Designing a minibinder against a bleomycin resistance protein

The target was a bleomycin resistance protein from Rhodospirillales: MAAAPILRCRDIDRAERFYREVLGGTANWAWGEGNPGYRSVTVFGAELHLSSFAGDGAFGTAVYIRVDEVDAIAARIGSVAPDCIEHGPEDQPWGQRELYVRDPDNNQLRFGQAVGRAGTD

The starting binder had this sequence: QSSSRISLEMHLKEFKGFLYVEGIINVPGSSKPPAILYYPAYPNSGVEEALEVARELGASEEDVREFRRRFEEEWREVQREAREYRRRAQ

Here is the predicted structure of the unmutated complex.
Amino acid sequence: MAAAPILRCRDIDRAERFYREVLGGTANWAWGEGNPGYRSVTVFGAELHLSSFAGDGAFGTAVYIRVDEVDAIAARIGSVAPDCIEHGPEDQPWGQRELYVRDPDNNQLRFGQAVGRAGTD
Amino acid sequence: QSSSRISLEMHLKEFKGFLYVEGIINVPGSSKPPAILYYPAYPNSGVEEALEVARELGASEEDVREFRRRFEEEWREVQREAREYRRRAQ
């Protein structure tokens, strides 16, 4: 069982381009021919929904995504759209190496990779 | 006094069996074009976004307060229209 967060976007074509082209994700399905629209994408194994309907979610929502190789994700994003990297990758004291990315609608994706360094102390 | 009031049109629309509302918002005197917001035709919390759009188009806070009441009234009317549409489509 998994949840699919719904992310508010102003322009669903612009949002999908970011998730497909910057994040390297895949489009699963779509309703609508532009705005208004509702679409499903998968990025790094996580399914997200994108909605250009008012009232579906809020701009600036944060989503945490557990990943296996956060440094590779950072390198990919950095080669295409470095300005959307808000922070990291950086080891955090809670045992995660984290990368924060901002989408065109101010939603934040937090990618976390479990690291063993905090446990070796 | 003539027309500083925010203009609002709500149009019930349908695509592939799903009803939605196209909301068109204009602020008289704005240099920006009318804004369009889309809503599912069921209850939702979208009024705050419409108020923010009106502010972005240059509306005063006095006009925004009155716009909220008008938006809620128009929304109730379009909801009645949507219910009638669904009933007759059966």

Every structure and binding outcome here was predicted by computer, and none was measured.

We began with E49M, in the binder's first helix. Against the starting design, our baseline, predicted binding favored the baseline by a wide margin. Glu49 had formed salt bridges with the target's Arg8 and Arg10 and rested against its Ala54. Methionine has no charge to offer those arginines, which may explain why the model could no longer place the binder reliably.

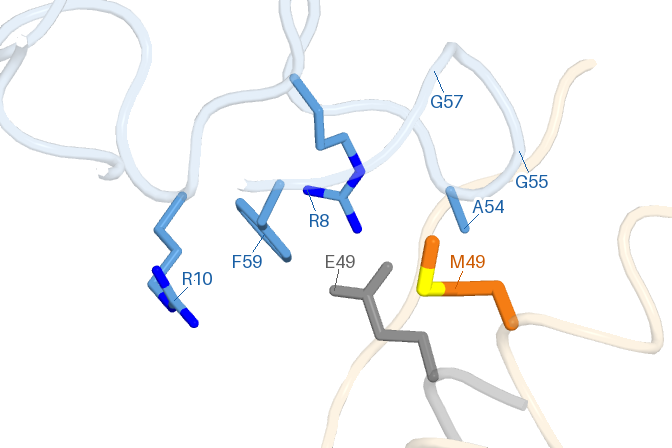
E49M near the target's Arg8, Arg10 and Ala54, with the old side chain gray, the new one orange and target residues blue. Throughout, dashed lines are the polar contacts of just the one model drawn; the discussion ignores those that don't recur across predictions.

The next candidate combined I36E and Y38E in the binder's third strand. The model expected binding to fall sharply. Ile36 had made no lasting target contact, but Tyr38 had lain against the target's Asn35, Pro36 and Phe53, with a backbone-to-backbone hydrogen bond to Ala54. Now the docking was uncertain. Replacing that ring with a charge was the natural suspect, though either change could have contributed.

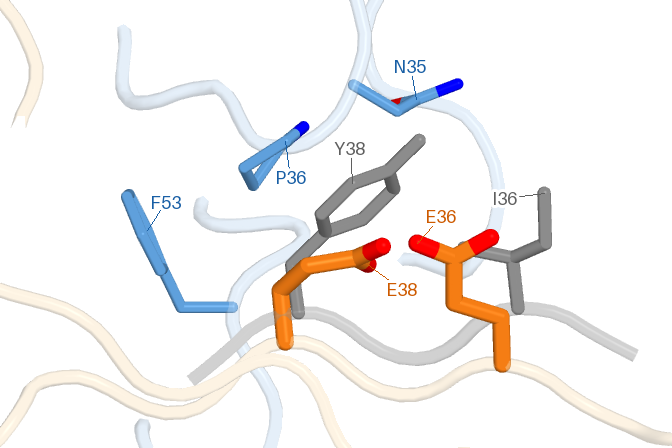
Y38E and I36E, with the target's Asn35, Pro36 and Phe53.

Then came S45T with E49F. The predicted effect was much weaker binding, again without a dependable bound position. The binder's Ser45, in a loop, had only grazed the target's Gly55, whereas phenylalanine at 49 removed the acid that paired with the arginines.

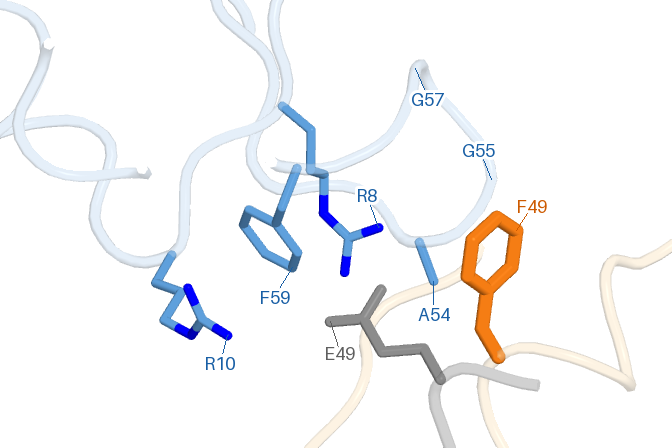
E49F, with the target's Arg8, Arg10, Ala54 and Phe59.

With S45T alone, the modeled complex seemed about as tightly bound as the baseline, which we kept. Threonine gave up the faint touch on the target's Gly55 at no apparent cost. That pointed to E49F as the source of the previous loss.

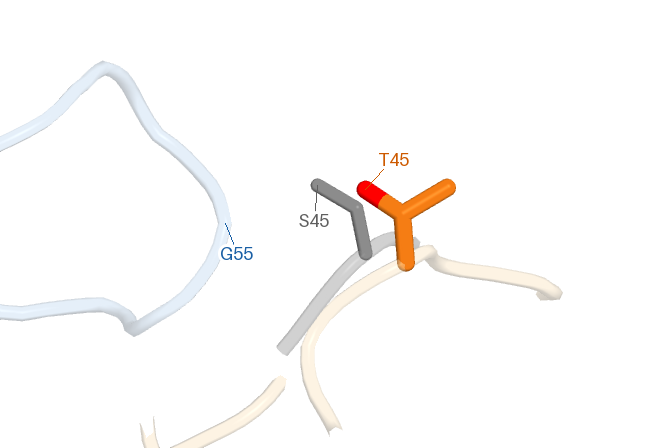
S45T beside the target's Gly55.

When E49R was modeled, the complex was strongly destabilized, and its arrangement was left in doubt. The change put a positive side chain where the binder's glutamate had met the target's Arg8 and Arg10, plausibly turning attraction into repulsion.

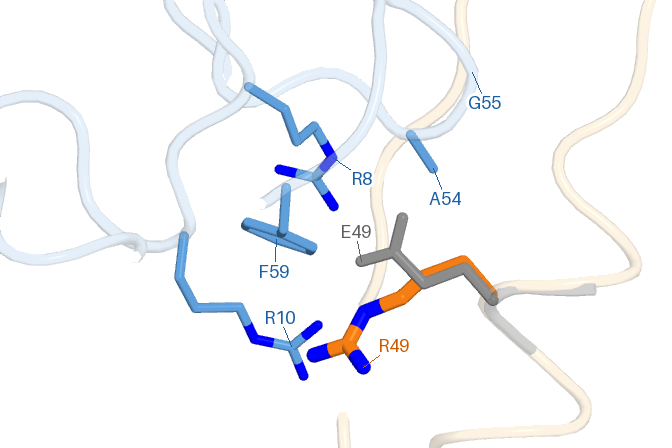
E49R laid onto the earlier design's pose, with the target's Arg8, Arg10 and Ala54.

Next we compared F15K, in the binder's first strand, with the baseline, and the predicted advantage went to the candidate. Phe15 had leaned on the target's Trp31, Gly32 and Glu33. Lysine kept the Trp31 and Gly32 contacts and added hydrogen bonds to the backbone of Glu33, Gly34 and Pro36, while the binder's neighboring Lys16 came to touch Gly32. Why might lysine suit this loop? Its carbon chain can lie along a surface while its amino tip donates hydrogen bonds to backbone carbonyls, something phenylalanine cannot do. This became the baseline.

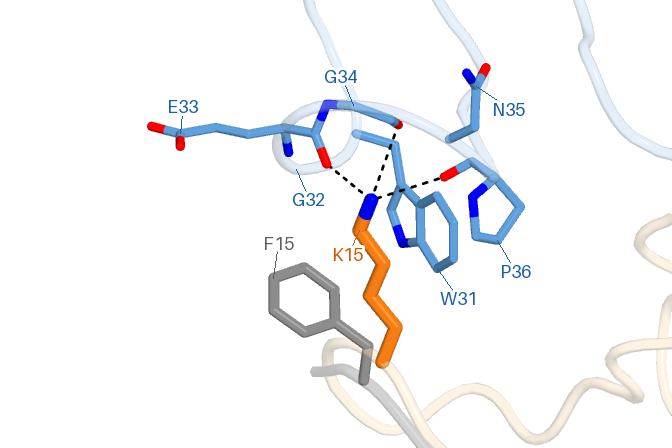
F15K, with the target's stretch from Trp31 to Pro36.

For Y39F together with P40R, both in the binder's third strand, the model expected binding to rise. Phe39 touched the target's Ala54 just as tyrosine had. Arg40 preserved proline's contact with the target's Phe53 and added a salt bridge to Asp56. That charge pair was the likeliest source of the gain, although neither change was tested alone. We carried both forward.

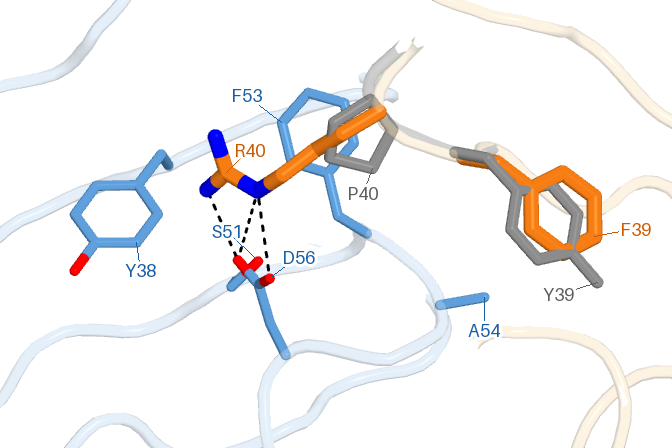
P40R and Y39F, with the target's Phe53, Ala54 and Asp56.

The predicted effect of F18L with L37M was weaker binding. In the binder's second strand, Leu18 still reached the target's Trp31 and Phe53, as Phe18 had. Position 37 merely exchanged a glancing contact with Arg8 for one with Ala54. Leucine may have filled the space between the aromatic rings less well, but the contacts gave no clear explanation.

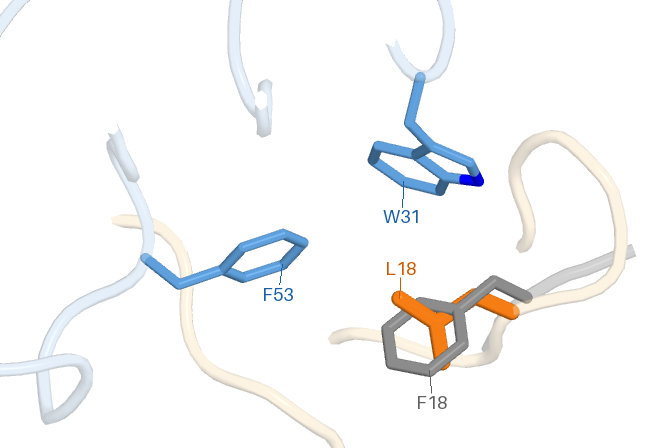
F18L, with the target's Trp31 and Phe53.

With Y38P and R70M, the predicted complex seemed far more loosely bound. The binder's Pro38 retained the contact with the target's Pro36 and the backbone hydrogen bond to Ala54, but lost Asn35. Position 70, in the second helix, had no persistent target contact either way. Proline covers less surface than tyrosine and fits poorly in most strands, so it was the more plausible cause, though an effect of R70M on the fold remained possible.

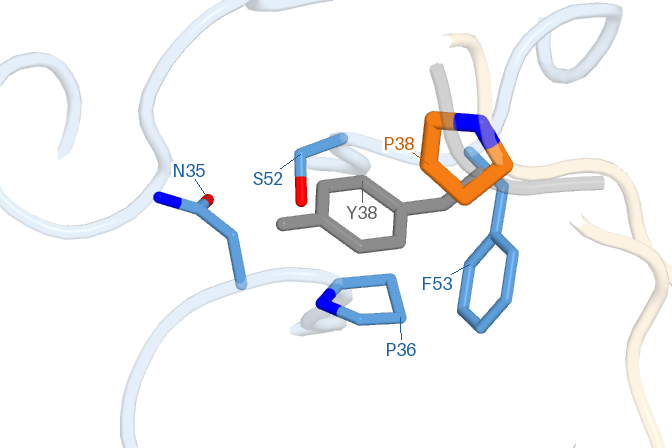
Y38P, with the target's Asn35, Pro36 and Phe53.

When Y38F and E49K were modeled together, the complex was greatly destabilized. Phe38 reproduced the tyrosine's contacts. In this baseline, Glu49 paired with the target's Arg8 and lay against Ala54 and Phe59. Lys49 kept Ala54, touched Gly55 and hydrogen-bonded to the Gly57 backbone, but it left Phe59 and brought a positive charge close to Arg8. The binder's Lys16 also lost a contact with Trp31. Given the earlier results at 49, charge reversal probably dominated.

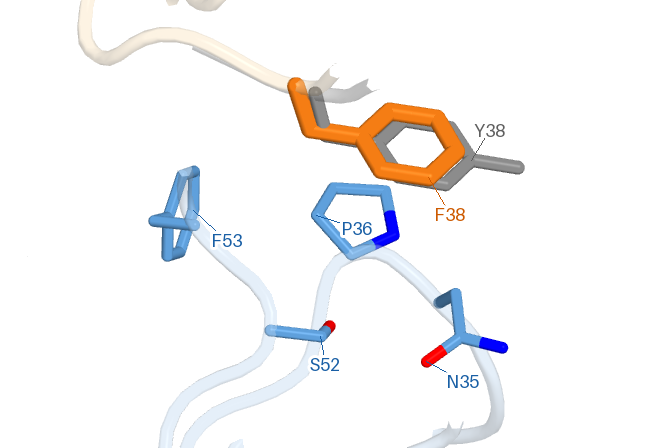
Y38F, with the target's Asn35, Pro36 and Phe53.

We then set Y42F with W75F against the baseline, and the candidate came out ahead in predicted binding. Neither the binder's loop position 42 nor its second-helix position 75 touched the target consistently, before or after, so the contacts did not explain this result. Perhaps the binder's own packing shifted. Both changes entered the baseline.

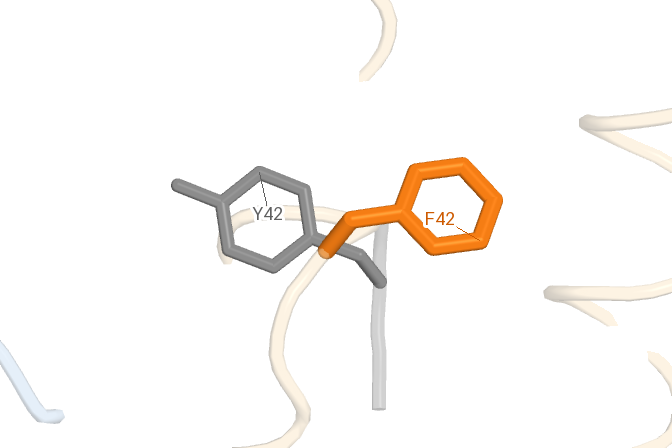
Y42F, with no target residue close enough to be drawn.

For K16P, in the loop after the binder's first strand, the model expected binding to fall. Lys16 had rested against the target's Trp31 and Gly32, and proline held neither. Next door, Lys15 gained a contact with Pro36 but lost its touch on Gly32 and its hydrogen bond to Gly34. The binder's Tyr20 also slipped off Phe53. A rigid proline may have reshaped the turn that presented Lys15.

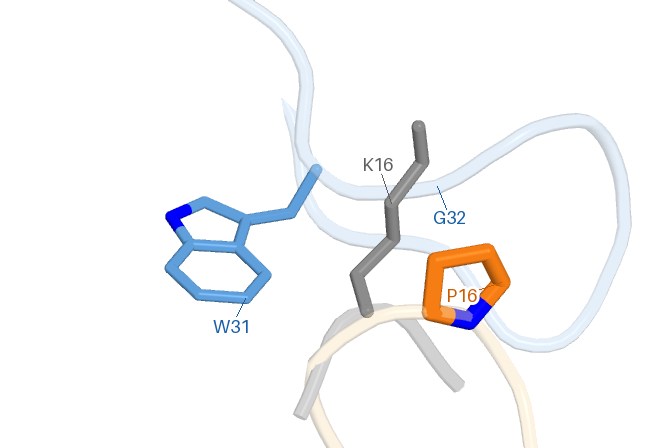
K16P, with the target's Trp31 and Gly32.

The expected effect of E73R was that binding got neither stronger nor weaker, and the baseline stood. This position in the binder's second helix made no regular target contact with either residue, presumably why reversing its charge mattered so little.

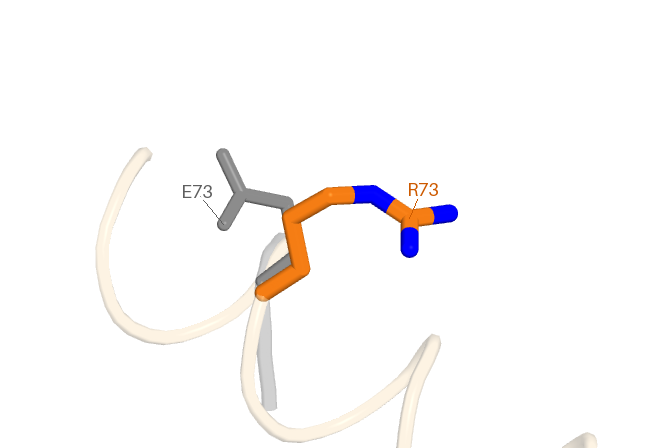
E73R, with no target residue near enough to be shown.

With F18M and R69E, the modeled complex seemed about as tightly bound as before, so we adopted neither. Met18 maintained the contacts with the target's Trp31 and Phe53, and position 69 stayed clear of the interface. The binder's Arg40 lost some close packing against Asp56, though not the salt bridge. Flexible methionine could apparently stand in for the ring.

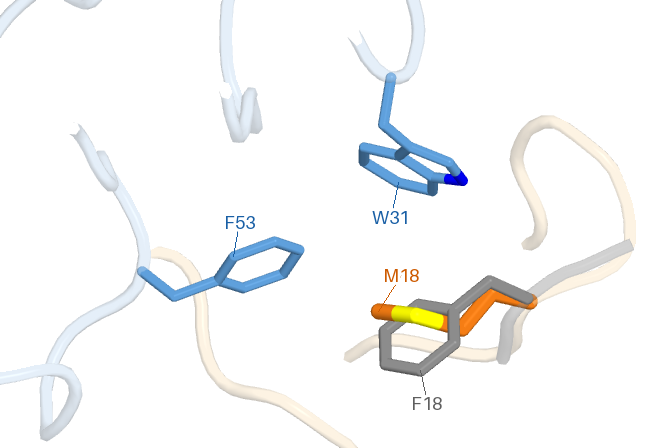
F18M, with the target's Trp31 and Phe53.

When F39T and R40Y were modeled, the complex was destabilized. Where the binder's Phe39 had sat against the target's Ala54, the smaller threonine only brushed Ala54 and Phe53, although Leu37 gained a contact with Ala54. Tyr40 still touched Phe53 and Asp56, but offered Asp56 a neutral hydrogen bond in place of the salt bridge. Lost bulk, lost charge or both could have been responsible.

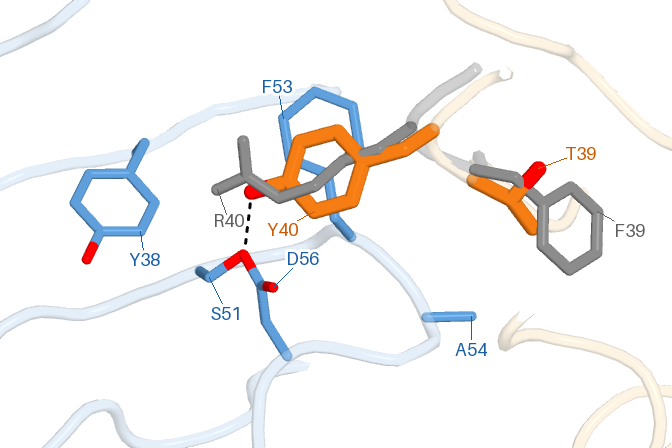
R40Y and F39T, with the target's Phe53, Ala54 and Asp56.

In the comparison of F18I and R40Q with the baseline, predicted binding favored the baseline. The binder's branched Ile18 touched the target's Trp31 but no longer Phe53. Gln40 stayed against Phe53, yet it too reduced the Asp56 salt bridge to a hydrogen bond. Each change gave something up, and we could not divide the cost between them.

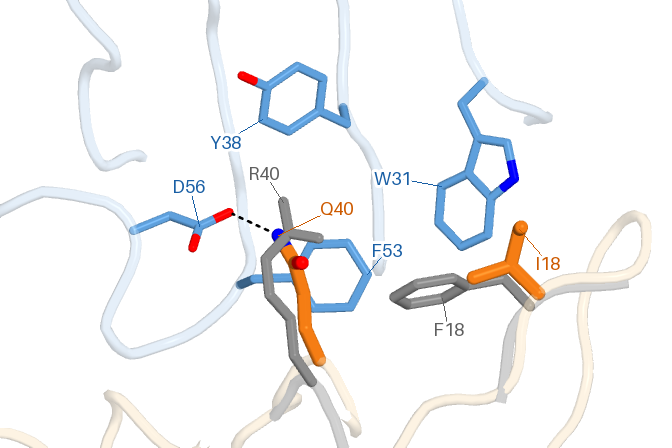
R40Q and F18I, with the target's Trp31, Phe53 and Asp56.

For K15E with R40Y, the model expected binding to fall steeply. Glu15 kept only the contact with the target's Trp31, losing Gly32 and the hydrogen bonds to the loop backbone. That made chemical sense, because a carboxylate cannot donate to carbonyls. Tyr40 again replaced the Asp56 salt bridge with a hydrogen bond. Elsewhere in the binder, Lys16 left Trp31, and Tyr20 moved from Phe53 to Trp31. The drop exceeded that of the other R40Y candidate, suggesting that Lys15 mattered, although this pair did not isolate it.

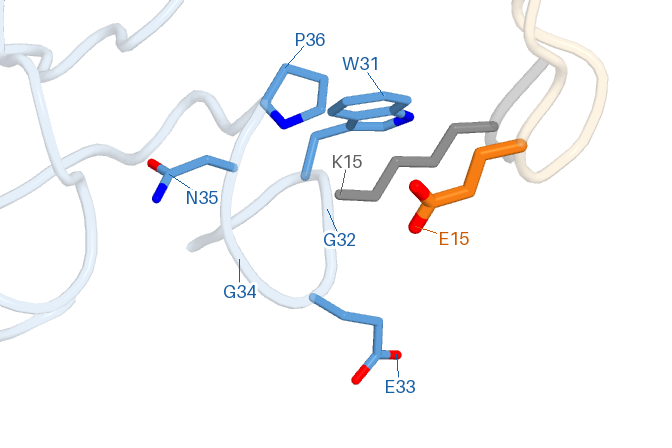
K15E, with the target's residues from Trp31 through Pro36.

The computed effect of Q1G with F18M was little change in binding, and the baseline remained. The binder's first residue had no settled target contact in either form, and Met18 again touched the target's Trp31 and Phe53. Tyr20 lost Phe53, and Arg40 lost some packing against Asp56, without evident penalty.

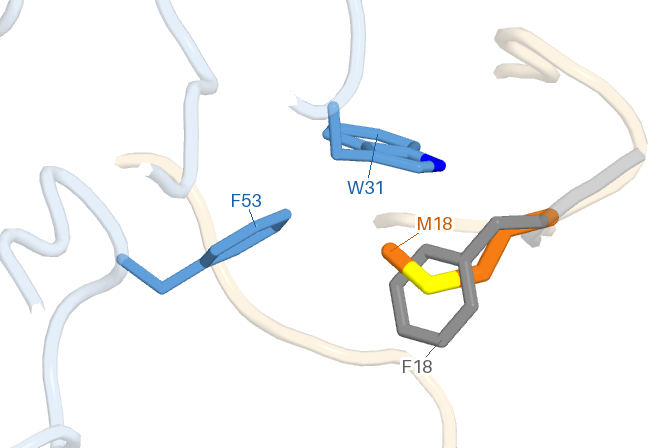
F18M, with Trp31 and Phe53 of the target.

With E49L, the predicted complex seemed much more loosely bound. Leucine lay against the target's Arg8, Ala54 and Phe59, the same neighbors as glutamate, but could form no salt bridge. The binder's Glu52 gained a contact with Phe59 and its Glu56 paired with Arg10, while Lys16 lost Trp31 and Arg40 packed less against the target's Asp56. The new contacts did not compensate, which suggested that position 49 needed its charge as well as its fit.

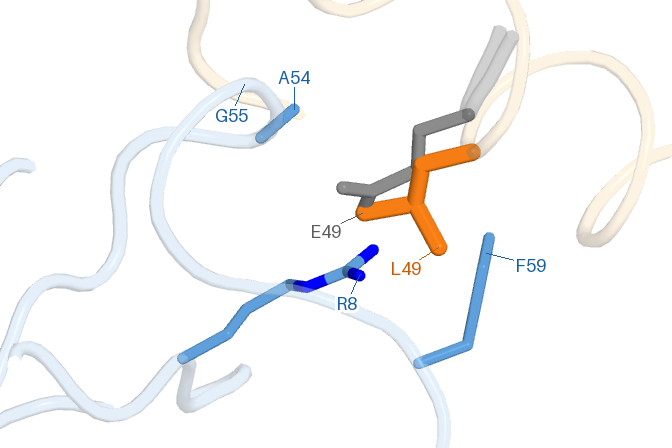
E49L, with the target's Arg8, Ala54 and Phe59.

The best design overall therefore carried F15K, Y39F, P40R, Y42F and W75F. It was predicted to bind far better than the start, with a confidently modeled interface.

Its sequence was: QSSSRISLEMHLKEKKGFLYVEGIINVPGSSKPPAILYFRAFPNSGVEEALEVARELGASEEDVREFRRRFEEEFREVQREAREYRRRAQ

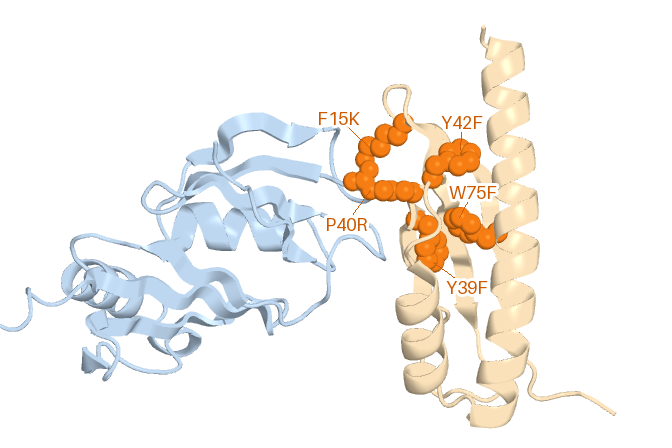
The whole final complex, with the target pale blue, the binder pale orange and side chains that differ from the start as orange spheres.

So what did this target want from a binder? Most clearly, the predictions favored glutamate at binder position 49, facing the target's Arg8. Every candidate with a hydrophobic or positive residue there fared far worse. They favored lysine at 15, donating hydrogen bonds to the backbone of the target's Glu33, Gly34 and Pro36, with Lys16 beside it against Trp31 and Gly32. They also favored arginine at 40, pairing with the target's Asp56, though that evidence always came from combined changes.

Around those charges, the favored surface was largely aromatic. Phenylalanine or methionine at binder position 18 spanned the target's Trp31 and Phe53, and Tyr20 lay against Pro36 and Phe53. The binder's Tyr38 covered Asn35 and Pro36 while bonding backbone to backbone with Ala54, which Phe39 also touched. Phe42 and Phe75 were favored as a pair, for reasons the contacts did not reveal.

The predictions argued against losing the acid at 49 or putting proline at 16. More tentatively, since these came with other changes, they argued against an acid at 15, proline or glutamate at 38, leucine or isoleucine at 18, threonine at 39 and a neutral side chain at 40.